The target is the transcriptional regulator MraZ from Actinomycetota.

Target sequence: MFLGEAEHSLDAKGRVILPVKYRDQLKEGAYIVKGKGGCLFIYASEEFEGVARQVRDQSRRGETELQAARTFFAGAEPITPDKQGRVAIPQHLRTYADLDRDVVVAGVFSRIEVWDRQRWRERDQRGDQSLTESSNLPEFGI

Starting binder sequence: SLLAELDELMRNPEVTAERFRRLVSVMRRIKAEARREGSPIFRKVRKASIRHFRDQIDELENSPDPAVAAEFRKLARVLRS

In silico complex, binder last:
């Protein structure tokens, strides 16, 4: 389980340091994939196997789900943190997520999310507002 | 544990009133326990939960199953504080 958030920078080789508390969970390997909303997801290998199975099962429902599965698997890359706890983000994934220098690494239970810092501020703030106001009776924001 | 039960519930992609009812119950208990112990854990769980649901809020609040919508609104109320 991954919780919390940290601001980090990509180095010149496109590597980002992971929080120390995440590293033990990734020792047996990890996968990085395209994330919904223009971020990246990192899964521990065991968790990735479960997610991949769900995506494969959903791909049998129709053409839309099949195309989503193809995108998911085509973009998936195995990664392993180095001795300093850094992961190298493949260039095509940095392009997809519009990553420059400043990134946010956030825990979301079964996955880690990697975001461009500016996009993170927009998306995280928007999600927080939606839950705090729009979930009430109309008088309170919907 | 409560965190293990939360993790299991978050992995389940099903949109059912029972799942959200269990989430509300587990979340309330985590919040109460964290307050009693002075632990920051509920603040971290709250943030991760908001991130987890952020792209589903409109769909869940406007679910054609009114029981799902009602239970999700209870969950959002717990997370709001």
């Amino acid at each position: 389980m991954f919780l919390g958030e940290a601001e980090h920078s990509l180095d010149a080789k496109g590597r980002v340091i992971l929080p120390v508390k995440y590293r033990d969970q990734l020792k047996e390997g990890a996968y990085i994939v395209k994330g919904k909303g223009g971020c990246l997801f990192i899964y521990a290998s065991e968790e990735f196997e479960g997610v991949a199975r769900q995506v494969r099962d959903q791909s049998r429902r129709g053409e839309t789900e099949l195309q989503a599965a193809r995108t998911f698997f085509a973009g998936a890359e195995p990664i392993t943190p180095d001795k300093q706890g850094r992961v190298a983000i493949p260039q095509h994934l940095r392009t997809y997520a519009d990553l420059d220098r400043d990134v946010v690494v956030a825990g979301v239970f079964s996955r880690i999310e990697v975001w461009d810092r500016q996009r993170w501020r927009e998306r995280d703030q928007r999600g927080d507002q939606s839950l705090t106001e729009s979930s009430n009776l109309p008088e309170f924001g919907i | 544990s409560l965190l293990a039960e939360l993790d299991e519930l978050m992995r389940n992609p099903e949109v059912t009133a029972e799942r959200f009812r269990r989430l509300v119950s587990v979340m309330r208990r985590i919040k109460a326990e964290a307050r009693r112990e002075g632990s920051p854990i509920f603040r971290k769980v709250r943030k991760a939960s908001i991130r987890h649901f952020r792209d589903q809020i409109d769909e869940l609040e406007n679910s054609p199953d009114p029981a799902v919508a009602a239970e999700f609104r209870k969950l959002a109320r717990v997370l709001r504080s």

All structures and binding effects described here come from computer prediction, and none has been measured.

Does the R11Q/I41V/A48L mutant weaken or strengthen the binder's association with the target? Arg11 forms a salt bridge with target Glu47, Ile41 grazes target Leu3, and Ala48, in the binder's third helix, rests against target Phe109.

Prediction: It weakens it greatly, so the starting design stays the running best. No reliable binding pose emerges. The lost charge pair or crowding by leucine could be responsible.

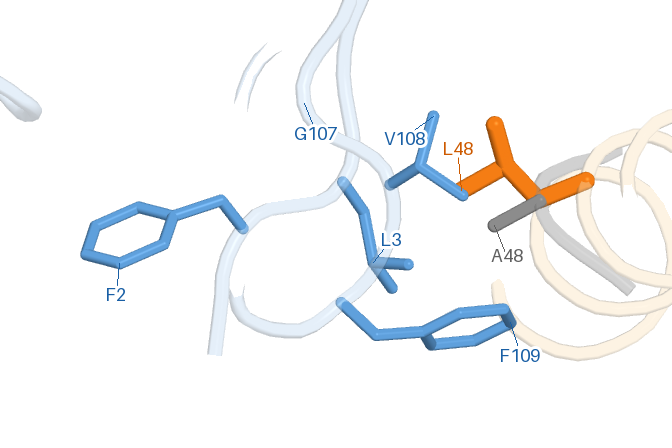
A48L near target Leu3, Val108 and Phe109, with the old side chain gray, the new one orange and target residues blue. The close-ups each come from a single predicted structure, whose polar contacts are dashed; the text follows the consensus of the predictions, so the two can differ.

Tighter or looser binding after L6A/R54L/L79M? Leu6 lies against target Phe109, Arg54 pairs with target Glu113 while sitting near target Trp115 and Arg123, and Leu79 brushes target Leu131.

Prediction: Much looser. The binder cannot be placed with confidence. Trimming Leu6 may uncover part of the target's aromatic ring, but the three effects cannot be separated.

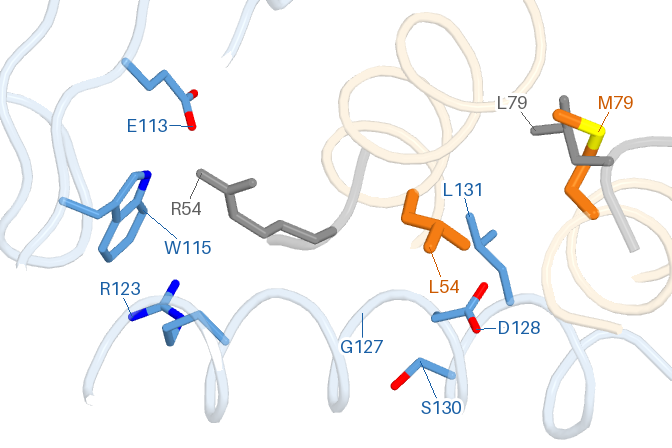
R54L and L79M overlaid on the earlier design's pose, with target Glu113, Trp115, Arg123 and Leu131.

What happens to binding if we go with A48G? This removes only the methyl group that meets target Phe109.

Prediction: Binding gets much weaker, with no dependable pose. That methyl probably fills a snug space beside the ring, and glycine may also destabilize the helix.

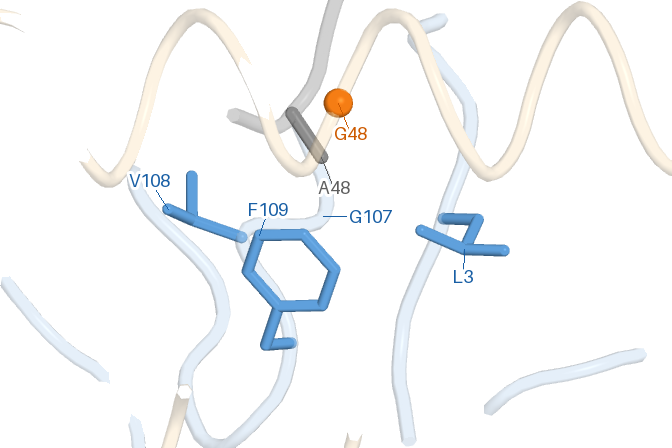
A48G overlaid on the earlier design's pose, beside target Val108 and Phe109.

Briefly: D7F/R46Y/A48M and binding? Asp7 touches target Met1, Arg46 forms a salt bridge with target Asp128, and Ala48 contacts target Phe109.

Prediction: It impairs it severely, and the pose is uncertain. With leucine, glycine and methionine all appearing in poor mutants, position 48 seems suited to alanine, although only glycine is tested alone.

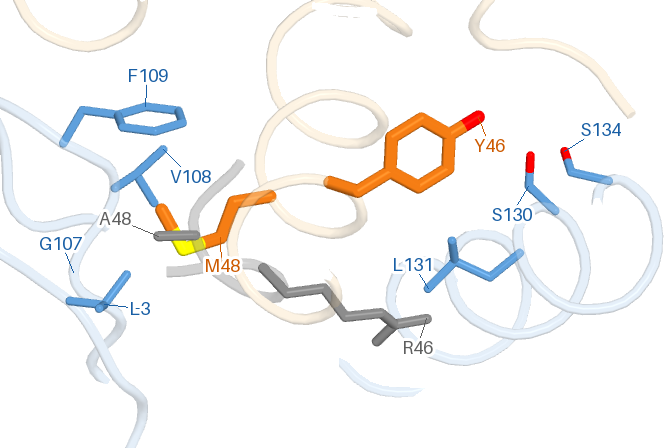
A48M and R46Y, with target Phe109, Leu131 and Ser134.

Does L6Y/R46H/H52F weaken or strengthen the association? Leu6 and His52 both lean on target Phe109, while Arg46 pairs with target Asp128.

Prediction: It weakens it greatly. Tyr6 still meets target Phe109, and Phe52 reaches target Val108, Phe109 and Arg111, but His46 finds no lasting partner. The binder shifts, gaining contacts through Ile41 and Val45 while losing others, including Arg54's salt bridge to target Glu113. The missing Arg46 charge or the bulkier tyrosine may contribute.

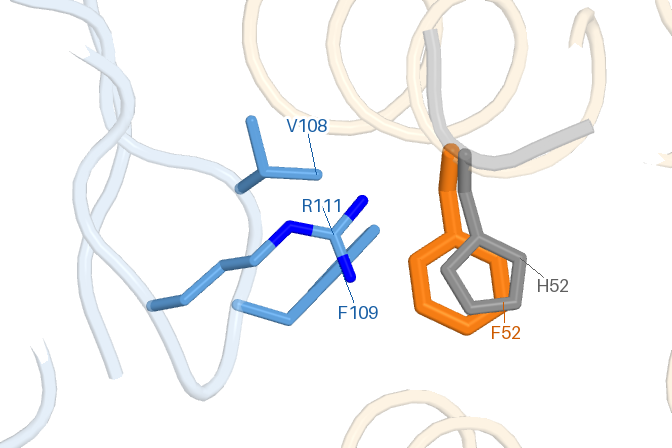
H52F beside target Val108, Phe109 and Arg111.

Tighter or looser binding after R51N? In the third helix, Arg51 forms salt bridges with target Glu5 and Asp124 and lies along target Val108 and Trp120.

Prediction: Neither, really, and the substitution is not kept. Asn51 retains the Val108 and Trp120 contacts, while binder Lys47 picks up target Asp124. That compensation may explain why the arginine's charge is dispensable.

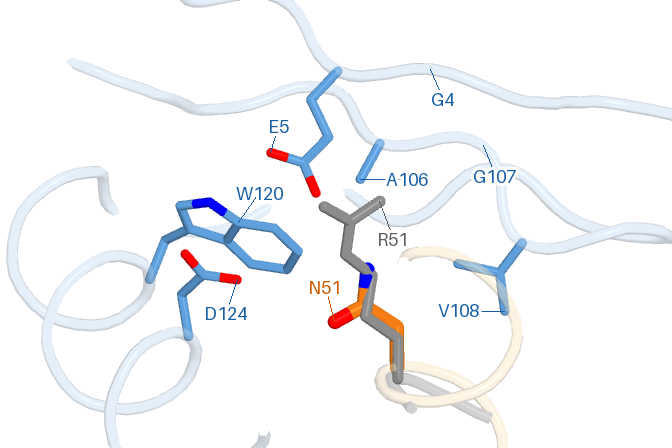
R51N among target Glu5, Val108, Trp120 and Asp124.

What happens to binding if we go with P13D? Pro13, in a binder loop, only skims target Gln54.

Prediction: Nothing really; it is roughly unchanged, and proline stays. Asp13 makes an equally faint contact with target Gln58, suggesting that this edge position contributes little.

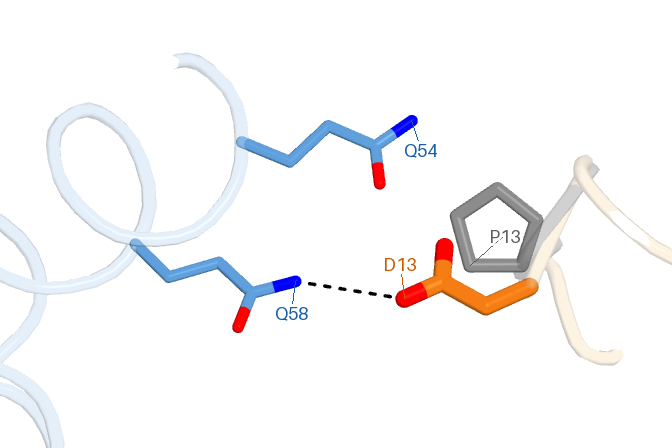
P13D near target Gln54 and Gln58.

Briefly: H52F on its own, and binding? His52 sits against target Phe109.

Prediction: It improves it, and this mutant becomes the running best. Phe52 contacts both target Val108 and Phe109, and binder Leu6 now reaches target Met1. A nonpolar ring probably suits this greasy patch better than histidine's polar one. The poor showing of L6Y/R46H/H52F therefore likely arises from its other substitutions.

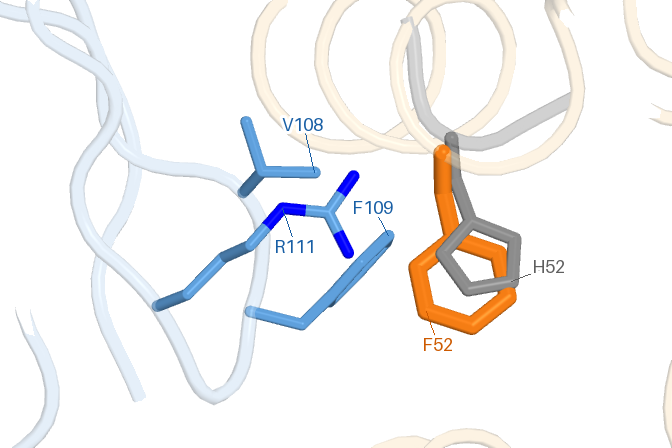
H52F with target Val108, Phe109 and Arg111.

Does I50V/F72L/R80K weaken or strengthen the association? Ile50 covers target Gly127, Asp128 and Leu131, Phe72 now just brushes that leucine, and Arg80 touches target Leu131 and Thr132.

Prediction: It weakens it, so H52F alone is carried forward. Val50 loses target Asp128, Leu72 only grazes target Phe140, and Lys80 keeps just target Thr132. New polar contacts from binder Arg54 and Asp55 apparently cannot offset the thinner packing around target Leu131.

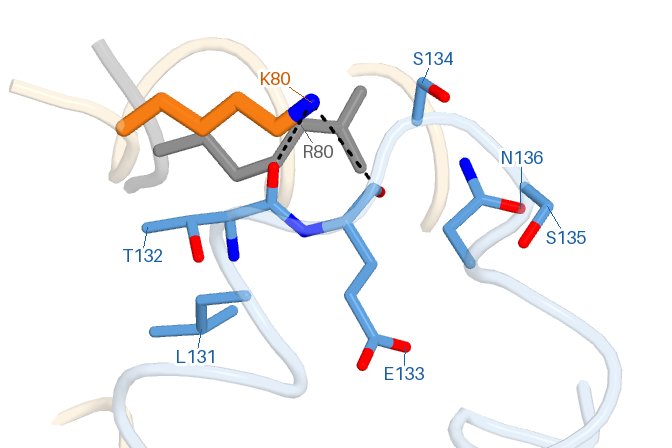
R80K near target Leu131, Thr132 and Ser135.

Tighter or looser binding after I57V/R73K/L79R? Ile57 rests on target Ser130 and Leu131, Arg73 has no consistent partner, and Leu79 lightly touches target Leu131.

Prediction: Much looser, with no trustworthy pose. Shrinking one hydrophobic neighbor of target Leu131 and putting a charge on another may spoil that patch.

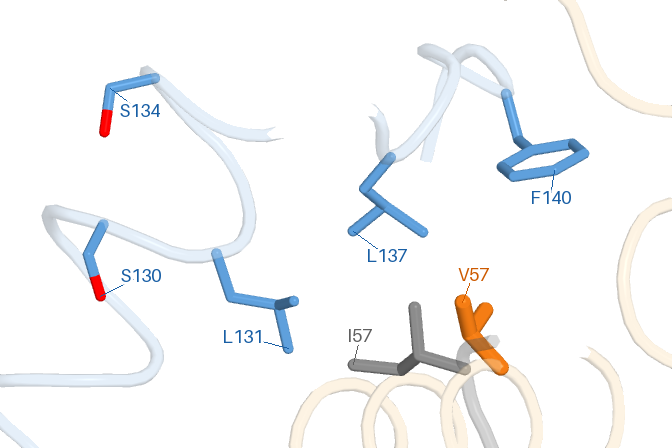
I57V with target Ser130, Leu131 and Ser134.

What happens to binding if we go with A48L/R51N/L79G? Ala48 meets target Phe109, Arg51 spans target Glu5, Val108, Trp120 and Asp124, and Leu79 grazes target Leu131.

Prediction: Binding gets much weaker. The binder adopts a different pose, where Leu48 merely skims target Leu3, Asn51 meets target Arg123, and Gly79 has no stable contact. Since R51N alone is tolerated in the starting design, suspicion falls on the other two substitutions.

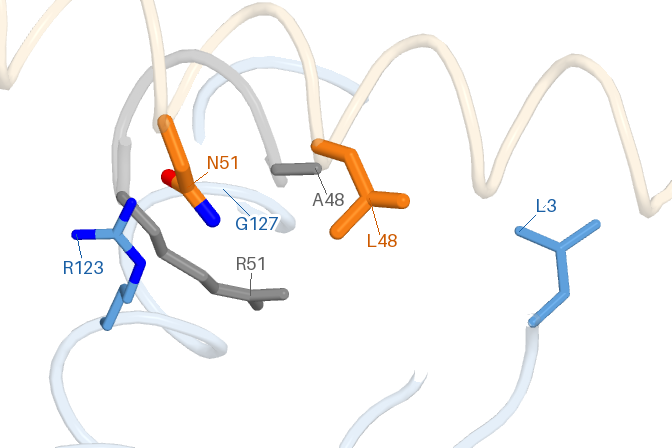
R51N and A48L with target Leu3, Arg123 and Gly127, the old binder overlaid on the new pose.

Briefly: K44R/A76V/L79K and binding? Lys44 sits near the like charge of target Lys21. In the binder's last helix, Ala76 and Leu79 both brush target Leu131, and Ala76 also brushes target Ser135.

Prediction: It impairs it severely, leaving the binder's placement unresolved. Valine may crowd position 76, or lysine may suit the nonpolar surroundings of 79 poorly. Every mutant that replaces Leu79 fares badly, but each carries other changes.

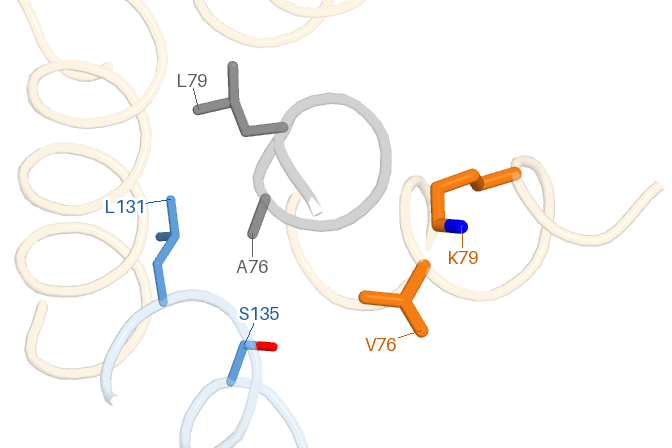
A76V and L79K overlaid on the earlier design's pose, near target Leu131 and Ser135.

Does D7N/D55A/R80D weaken or strengthen the association? Asp7 touches target Met1, Asp55 contacts target Lys36 and pairs with target Arg123, and Arg80 lies against target Leu131 and Thr132.

Prediction: It weakens it, and the running best stands. The pose shifts, with Asn7 still on target Met1 and Asp80 hydrogen-bonding to target Ser130 and Thr132. Ala55 only grazes target Lys36 and Arg111, so the loss of an acid among these positive residues is a plausible cause.

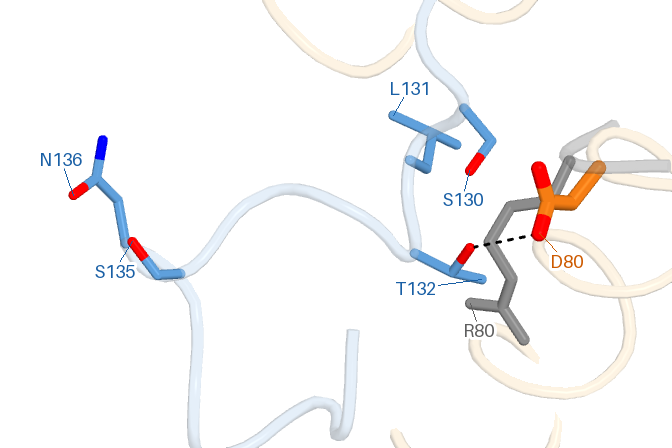
R80D beside target Ser130, Leu131 and Thr132.

Tighter or looser binding after K44E/R51M/R54F? Lys44 is near target Lys21, and Arg51 pairs with target Glu5 and Asp124 beside target Val108 and Trp120. In the running best, Arg54 lies close to target Arg123, with no salt bridge.

Prediction: Tighter, and all three join Phe52 in the new running best. Glu44 touches target Gly4 and forms a salt bridge with target Lys21. Met51 nestles among target Val108, Trp120, Arg123 and Asp124, while Phe54 lies over target Arg123, Arg126 and Gly127. Binder Lys47 also settles against target Trp120 and Asp124. The gain plausibly comes from removing like-charge encounters and adding nonpolar packing, though this mutant cannot apportion the credit.

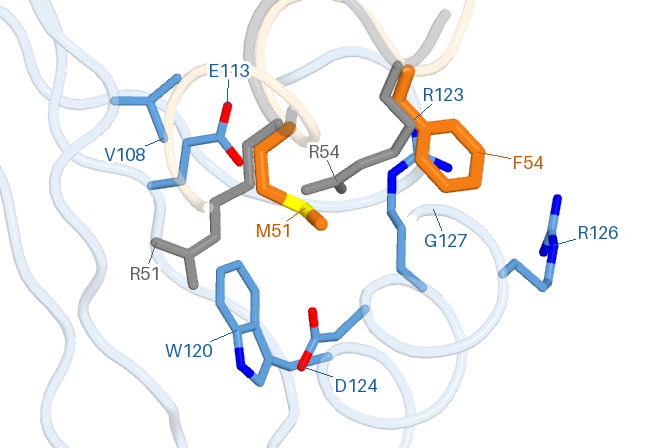
R51M and R54F among target Val108, Trp120, Arg123, Arg126 and Gly127.

What happens to binding if we go with D7Q/E61A/R80K? Asp7 touches target Met1, Glu61 hydrogen-bonds to target Ser134, and Arg80 now hydrogen-bonds to target Ser135 and the backbone of target Leu131.

Prediction: It improves, and these three are carried forward too. Gln7 stays on target Met1, Ala61 sits against target Ser134, and Lys80 rests on target Ser135. Binder Ile41 and Glu44 gain contact with target Leu3, and Arg11 gains a backbone hydrogen bond with target Gln54. The contacts offer no clear explanation, since hydrogen bonds are also lost. R80K also appears in an earlier, poorer mutant, so its own effect is unknown.

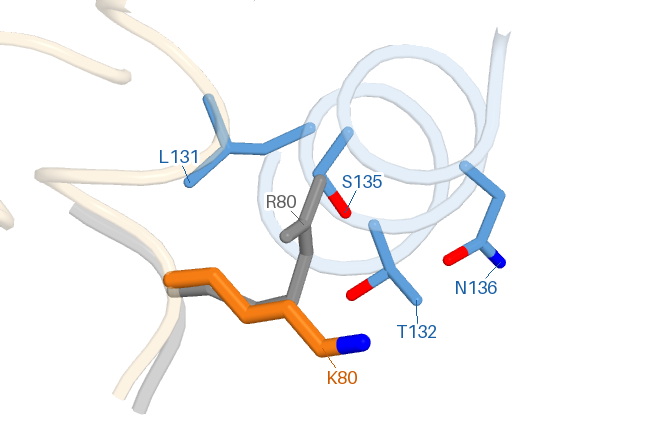
R80K with target Leu131, Thr132 and Ser135.

Briefly: E44K and binding? This restores the starting residue where Glu44 now touches target Leu3 and Gly4.

Prediction: No real effect, and Glu44 stays. Lys44 keeps the target Gly4 contact and again sits near target Lys21. Charge here seems to matter little, which points to Met51, Phe54 or both as the source of the earlier three-way gain.

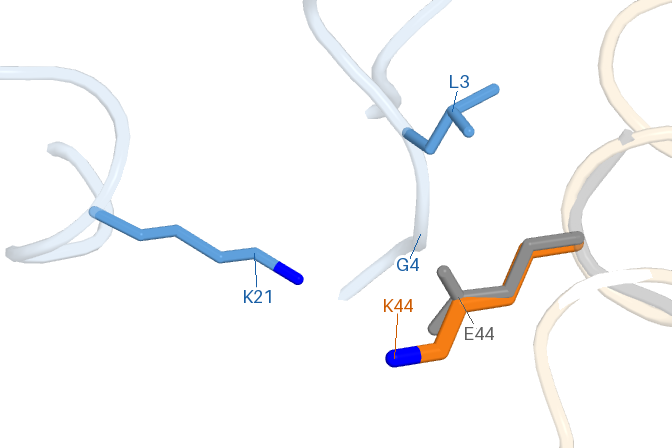
E44K near target Leu3, Gly4 and Lys21.

Does M51R/F52H/A70R weaken or strengthen the association? Met51 contacts target Val108, Trp120 and Arg123, Phe52 covers target Val108 and Phe109, and Ala70 meets target Phe140.

Prediction: It weakens it greatly, and no convincing pose remains. Undoing the hydrophobic pair at 51 and 52 probably costs packing, and the long, charged Arg70 may fit poorly against target Phe140.

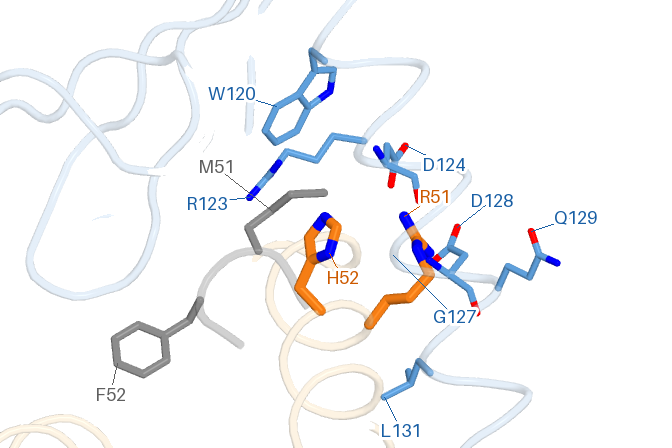
M51R and F52H overlaid on the earlier design's pose, near target Trp120, Arg123 and Asp124.

The best design overall is D7Q/K44E/R51M/H52F/R54F/E61A/R80K, which has a confidently modelled interface and is predicted to bind far better than the start.

Final binder sequence: SLLAELQELMRNPEVTAERFRRLVSVMRRIKAEARREGSPIFREVRKASIMFFFDQIDELANSPDPAVAAEFRKLARVLKS

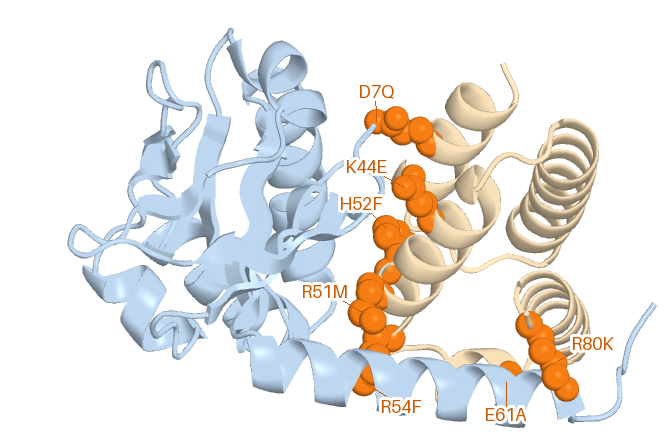
The final complex, with the target pale blue, the binder pale orange and side chains that differ from the start as orange spheres.

The predictions favor a binder whose third helix brings close-fitting, mostly nonpolar side chains to target Val108, Phe109 and Trp120. The firmest evidence is for alanine at binder position 48 and phenylalanine at 52, with Leu6 and Met10 also covering target Phe109. Methionine at 51 and phenylalanine at 54, favored together, extend that surface along the target helix bearing Arg123 and Gly127. Around target Leu131, the predictions favor keeping binder Ile50, Ile57, Ala76 and Leu79, though this rests on combined substitutions.

The best model also retains salt bridges from binder Arg11 to target Glu47, Arg46 to target Asp128, Lys47 to target Glu5 and Asp124, and Asp55 to target Arg123. Binder positions 13 and 44 appear tolerant. The predictions argue against glycine at 48 and, less directly, against extra bulk there, removing the acid at 55, or placing smaller or charged side chains in the hydrophobic patch around target Leu131.